# Mutating a minibinder against an EthD domain-containing protein

The target is a bacterial EthD domain-containing protein.

Target sequence: MIVVLGFYKRHPDLSWEEFSDHWRNVHGALLRDTPEPRKAIRRYVQHHLRPNPGFPGESLPFDGFSESWYDSVESRQELWALPLWRDLVIPDEQTFLDTAATRVSVLDSQYTVIGDPITIGGEVVSFF

Starting binder sequence: HLSEEEKRELRRAIYEIVKRLIDKLGKEELLKELERLIKEGTEESMMKMMEMAKKLIEAMRNR

Every structure here is a computed model, and every binding outcome is a prediction drawn from those models rather than a measurement.

## L10I

Q: Is the L10I variant predicted to lose affinity relative to the starting binder, our first baseline?

A: Yes, predicted affinity falls. Leu10, in the binder's first helix, rests against target Thr34 and Pro35. With isoleucine, the complex cannot be modelled reliably. Isoleucine branches next to the backbone and may fit this spot poorly, though no contacts are available to confirm that.

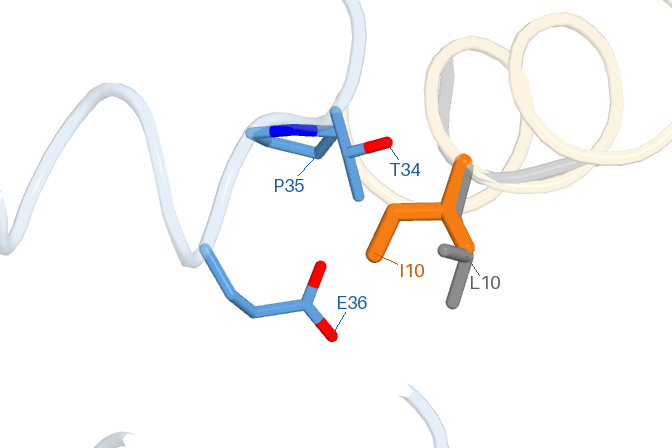
L10I overlaid on the earlier pose near target Thr34, Pro35 and Glu36, with the old side chain gray, the new one orange and target residues blue. The close-ups each come from a single predicted structure, whose polar contacts are dashed; the text goes by what most predictions agree on, which may be fewer bonds.

## K54E

Q: How would you characterise the impact of K54E on the modelled bound state?

A: It is essentially unaltered, so the baseline stays. Lys54, in the binder's third helix, lies against target Asp87 and Leu88. Glutamate puts a negative charge near Asp87, but binder Arg20 and Met50 pick up contacts with target Asn25 and Leu84, perhaps offsetting the repulsion.

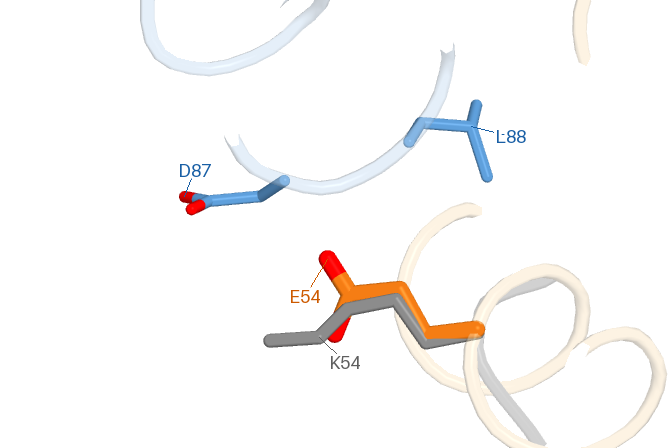
K54E beside target Asp87 and Leu88.

## A13L

Q: Consider A13L. Does it raise, lower or preserve predicted binding?

A: It lowers it. Ala13, in the binder's first helix, sits against target Asp33 and Thr34, and the leucine variant finds no dependable binding position. A site that holds a methyl group may lack room for anything much larger.

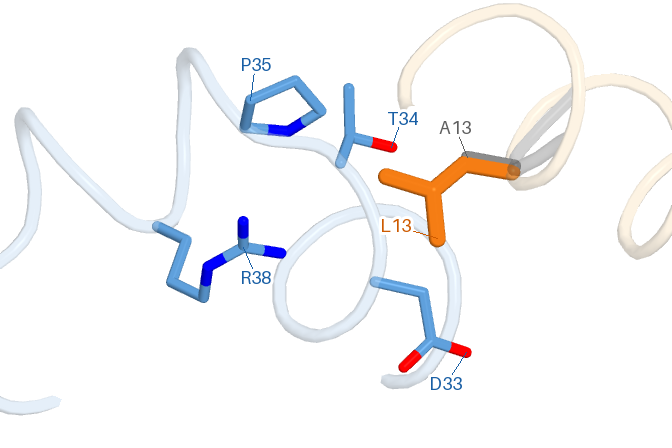
A13L overlaid on the earlier pose near target Asp33, Thr34, Pro35 and Arg38.

## K54W

Q: Does the K54W variant lose affinity in the model?

A: Yes, predicted affinity is lost. Lysine's contacts with target Asp87 and Leu88 give way to an uncertain placement of the binder. Since glutamate is tolerated here, the rigid bulk of tryptophan is a likelier cause than the missing positive charge.

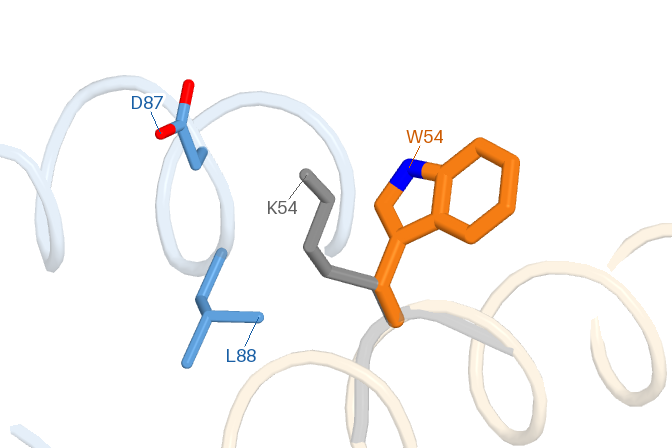
K54W overlaid on the earlier pose near target Asp87 and Leu88.

## I17P

Q: What does I17P do to the modelled bound state?

A: It destabilises it. Binder Ile17 meets a hydrophobic patch formed by target Val26, Ala29 and Leu30, whereas the proline variant yields no trustworthy complex. Proline lacks the backbone NH that a helix needs, so it probably distorts the first helix as well as covering less of the patch.

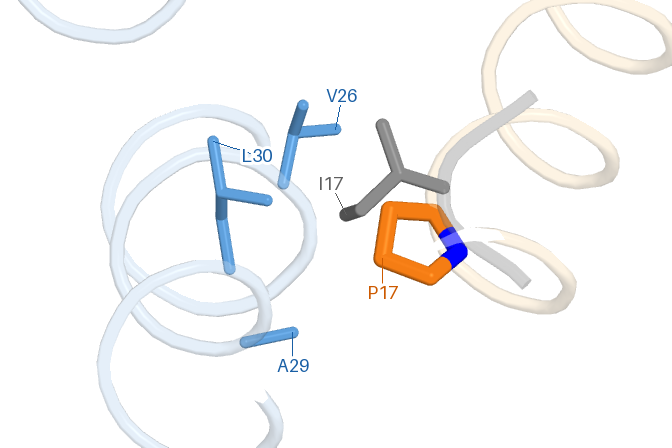
I17P overlaid on the earlier pose near target Val26, Ala29 and Leu30.

## I14P

Q: Take I14P. Does predicted binding rise, fall or hold?

A: It falls. Binder Ile14 only grazes target Leu84, yet proline leaves the binder without a convincing placement. With so little direct contact to lose, the likely cause is damage to the first helix.

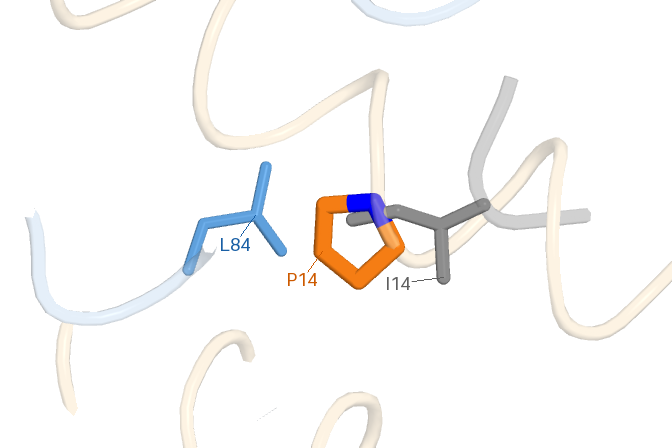
I14P beside target Leu84.

## L10S

Q: Is the L10S variant expected to lose affinity?

A: No, it gains predicted affinity and becomes the baseline. Binder Leu10 touches target Thr34 and Pro35, while serine keeps only Pro35. The contacts alone do not explain the gain, though a small polar side chain may sit more easily beside this largely polar stretch.

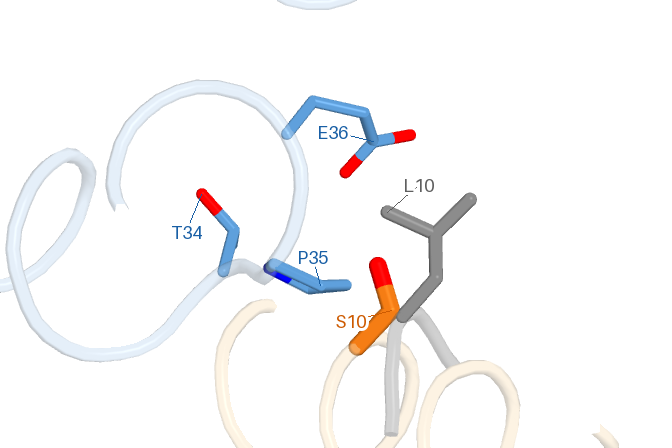
L10S beside target Thr34, Pro35 and Glu36.

## R20A

Q: How would you describe the effect of R20A on the modelled bound state?

A: It is about the same, and the baseline stands. Arg20, in the binder's first helix, merely brushes target Asn25, and alanine makes no lasting contact. The arginine apparently contributes little.

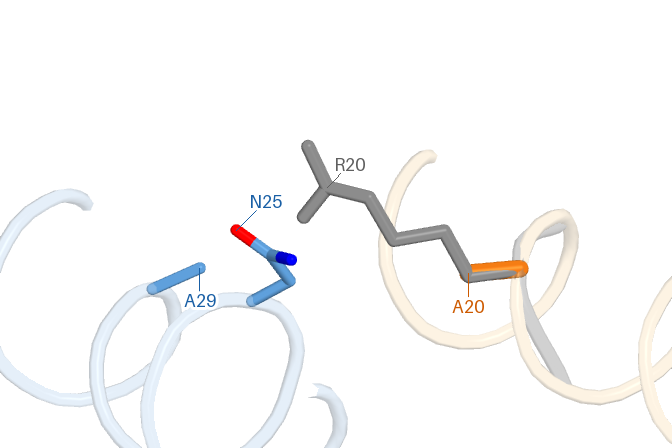
R20A beside target Asn25 and Ala29.

## R61K

Q: Consider R61K. Does it raise, lower or preserve predicted binding?

A: It raises it, and the mutation joins L10S in the baseline. At this position near the end of the binder's third helix, both arginine and lysine lie against target Gln94 and hydrogen-bond to it. The charge is also unchanged, so the reason for the gain is unclear.

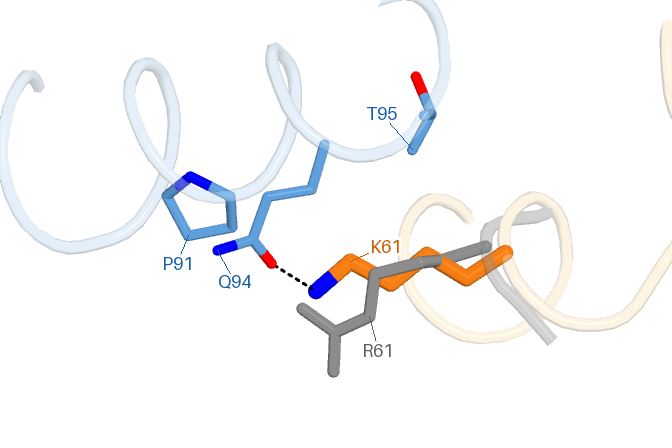
R61K beside target Pro91, Gln94 and Thr95.

## M60D

Q: Does the M60D variant lose predicted affinity?

A: Yes, and by a large margin. Met60, in the binder's third helix, leans on target Thr95, which the short, charged aspartate hardly reaches. Binder Ile14 gains contact with target Leu84, but binder Lys24 loses its salt bridge to Asp21 and hydrogen bond to His22, and binder Met50 leaves Leu88. These scattered changes suggest that methionine helps seat the whole binder.

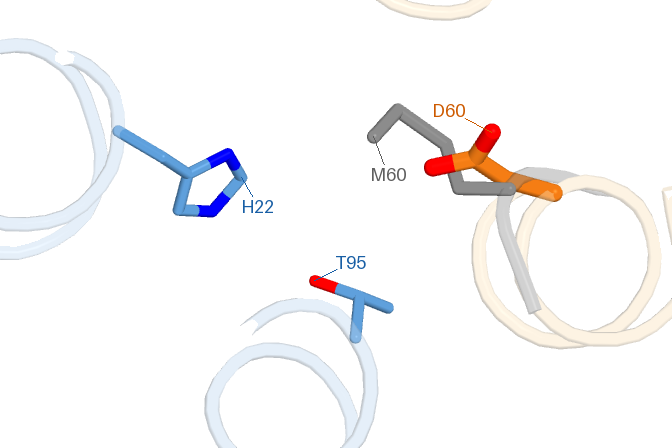
M60D beside target His22 and Thr95.

## R20K

Q: How does R20K affect the modelled bound state?

A: It stabilises it, and the mutation is carried forward. Binder Arg20 simply rests on target Asn25, while lysine hydrogen-bonds to that residue's backbone and contacts Val26. These interactions, which neither arginine nor alanine makes, seem to outweigh the loss of binder Lys24's hydrogen bond to target His22.

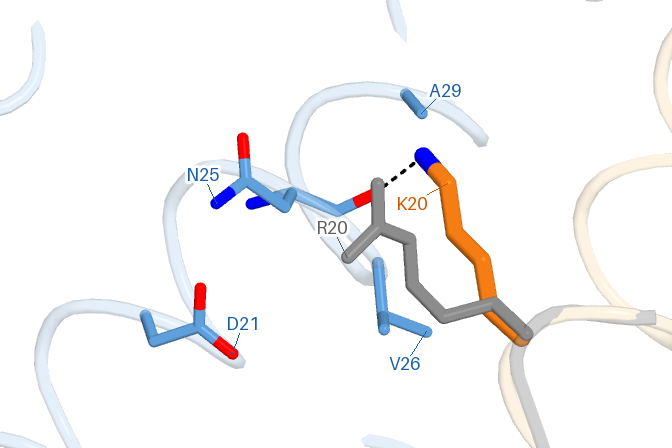
R20K beside target Asp21, Asn25, Val26 and Ala29.

## E9I

Q: Take E9I. Is predicted binding raised, lowered or preserved?

A: It is lowered sharply. Glu9, in the binder's first helix, forms a salt bridge with target Arg38. Uncharged isoleucine cannot replace it and only skims target Asp33. A new contact between binder Met60 and target His22 does not compensate, suggesting that the charge pair is an important anchor.

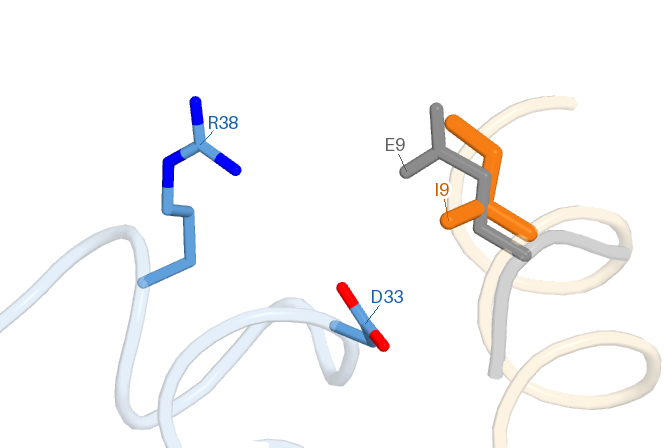
E9I beside target Asp33 and Arg38.

## I17V

Q: Is the I17V variant predicted to lose affinity?

A: Yes, modelled affinity drops. Binder Ile17 spans target Val26, Ala29 and Leu30, but valine, one carbon smaller, retains only Leu30. It probably leaves the hydrophobic patch underfilled.

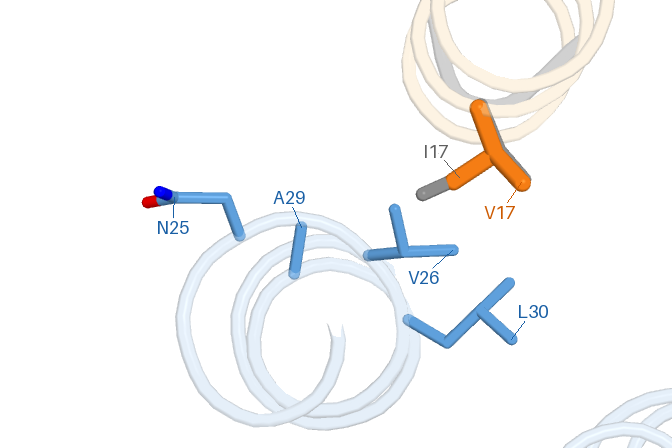
I17V beside target Asn25, Val26, Ala29 and Leu30.

## S10W

Q: How would you characterise the impact of S10W on the modelled bound state?

A: It is strongly destabilised. Tryptophan keeps serine's contact with target Pro35 and adds a hydrogen bond to Glu36, while binder Met60 gains contact with target His22. Nothing in these additions explains the drop, but the large ring may be hard to accommodate. More contacts need not mean a better design.

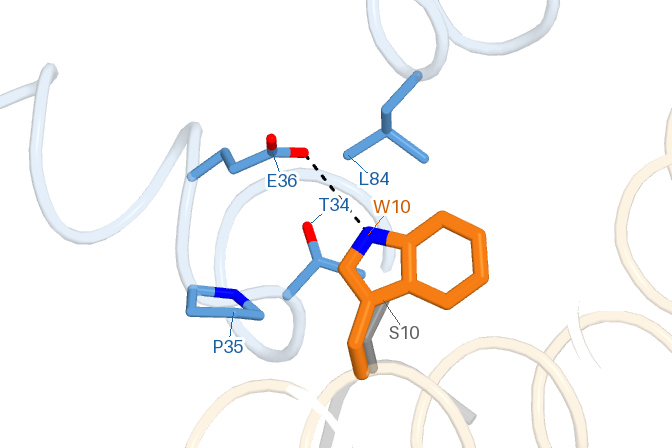
S10W beside target Thr34, Pro35, Glu36 and Leu84.

## K61R

Q: Consider K61R, which restores the starting residue. Does it raise, lower or preserve predicted binding?

A: It lowers it, so lysine stays. Both residues hydrogen-bond to target Gln94, but lysine in the current baseline also touches Pro91, whereas arginine touches Thr95. Binder Met60 gains target His22, and binder Lys20 loses Val26. The cause remains uncertain, although lysine comes out ahead in both backgrounds.

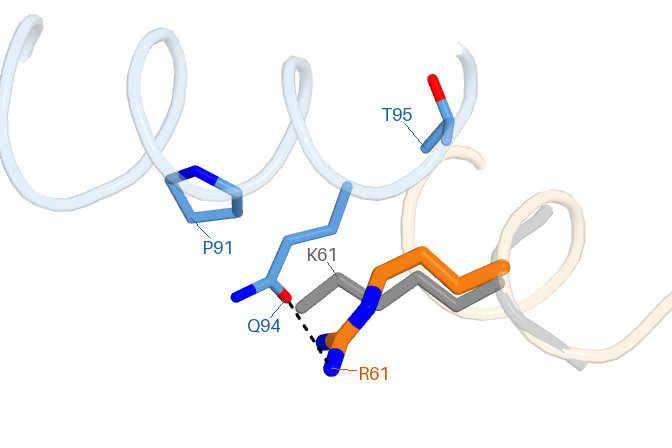
K61R beside target Pro91, Gln94 and Thr95.

## I17F

Q: Does the I17F variant lose affinity in the model?

A: No, it makes a large predicted gain and becomes the baseline. Phenylalanine keeps isoleucine's contacts with target Val26 and Leu30, gives up Ala29 and reaches Asp92. Binder Met50 and Lys54 lose their respective contacts with target Leu84 and Leu88. Taken with the valine result, this suggests that the site rewards fuller hydrophobic filling.

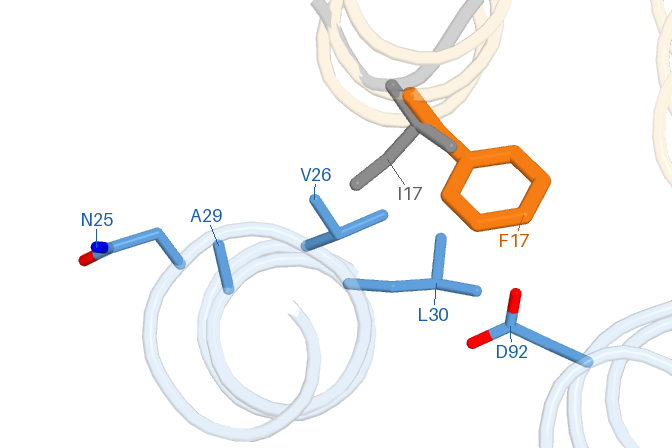
I17F beside target Asn25, Val26, Ala29, Leu30 and Asp92.

## S10M

Q: What is the effect of S10M on the modelled bound state?

A: It is roughly unaltered, so serine stays. Methionine keeps the contact with target Pro35 and extends to Leu84. Binder Ile14 and Met50 gain target Leu84 and Pro83, respectively, while binder Leu2 loses Glu36. Small size is apparently not essential at position 10, where a flexible, unbranched chain also fits.

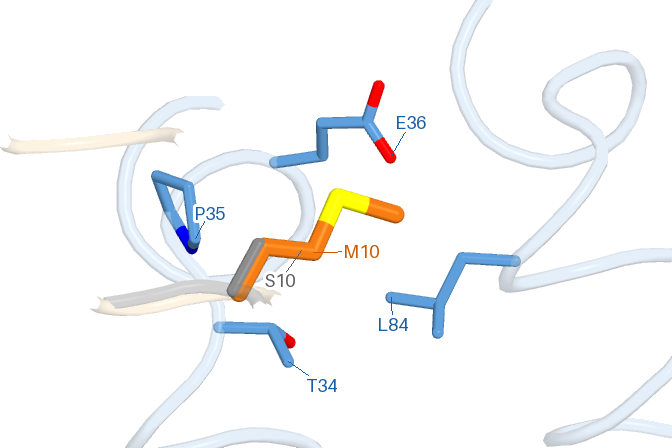
S10M beside target Thr34, Pro35, Glu36 and Leu84.

## The resulting binder

The best design is L10S+I17F+R20K+R61K. It is predicted to bind far better than the starting binder, and its interface is modelled with confidence.

Final binder sequence: HLSEEEKRESRRAIYEFVKKLIDKLGKEELLKELERLIKEGTEESMMKMMEMAKKLIEAMKNR

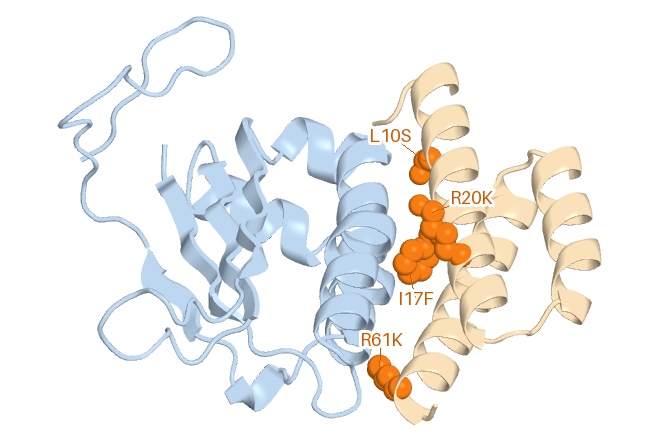
The final complex, with the target pale blue, the binder pale orange and the side chains that differ from the start as orange spheres.

## What this target wants from a binder

The predictions favor a binder that presents its first and third helices to a mostly helical target surface. The largest gain comes from an aromatic side chain, Phe17, against target Val26, Leu30 and Asp92. The largest losses point to keeping an acidic Glu9 opposite target Arg38 and a long, nonpolar Met60 against target Thr95.

Lysine is favored over arginine at binder position 20, by target Asn25 and Val26, and at position 61, by target Gln94. Position 13 does better with alanine than leucine, and position 10 does best with unbranched serine or methionine. Position 54 tolerates either charge.

The final model also pairs binder Glu6 and Lys24 with target Lys39 and Asp21, sets binder Leu2 by target Pro35 and Glu36, and gathers binder Met50, Ala53 and Ile57 around target Leu88. These binder positions are not mutated here, so their importance is untested.

The predictions argue against proline within the first helix, tryptophan at 10 or 54, isoleucine at 9 or 10, a smaller side chain at 17 and aspartate at 60.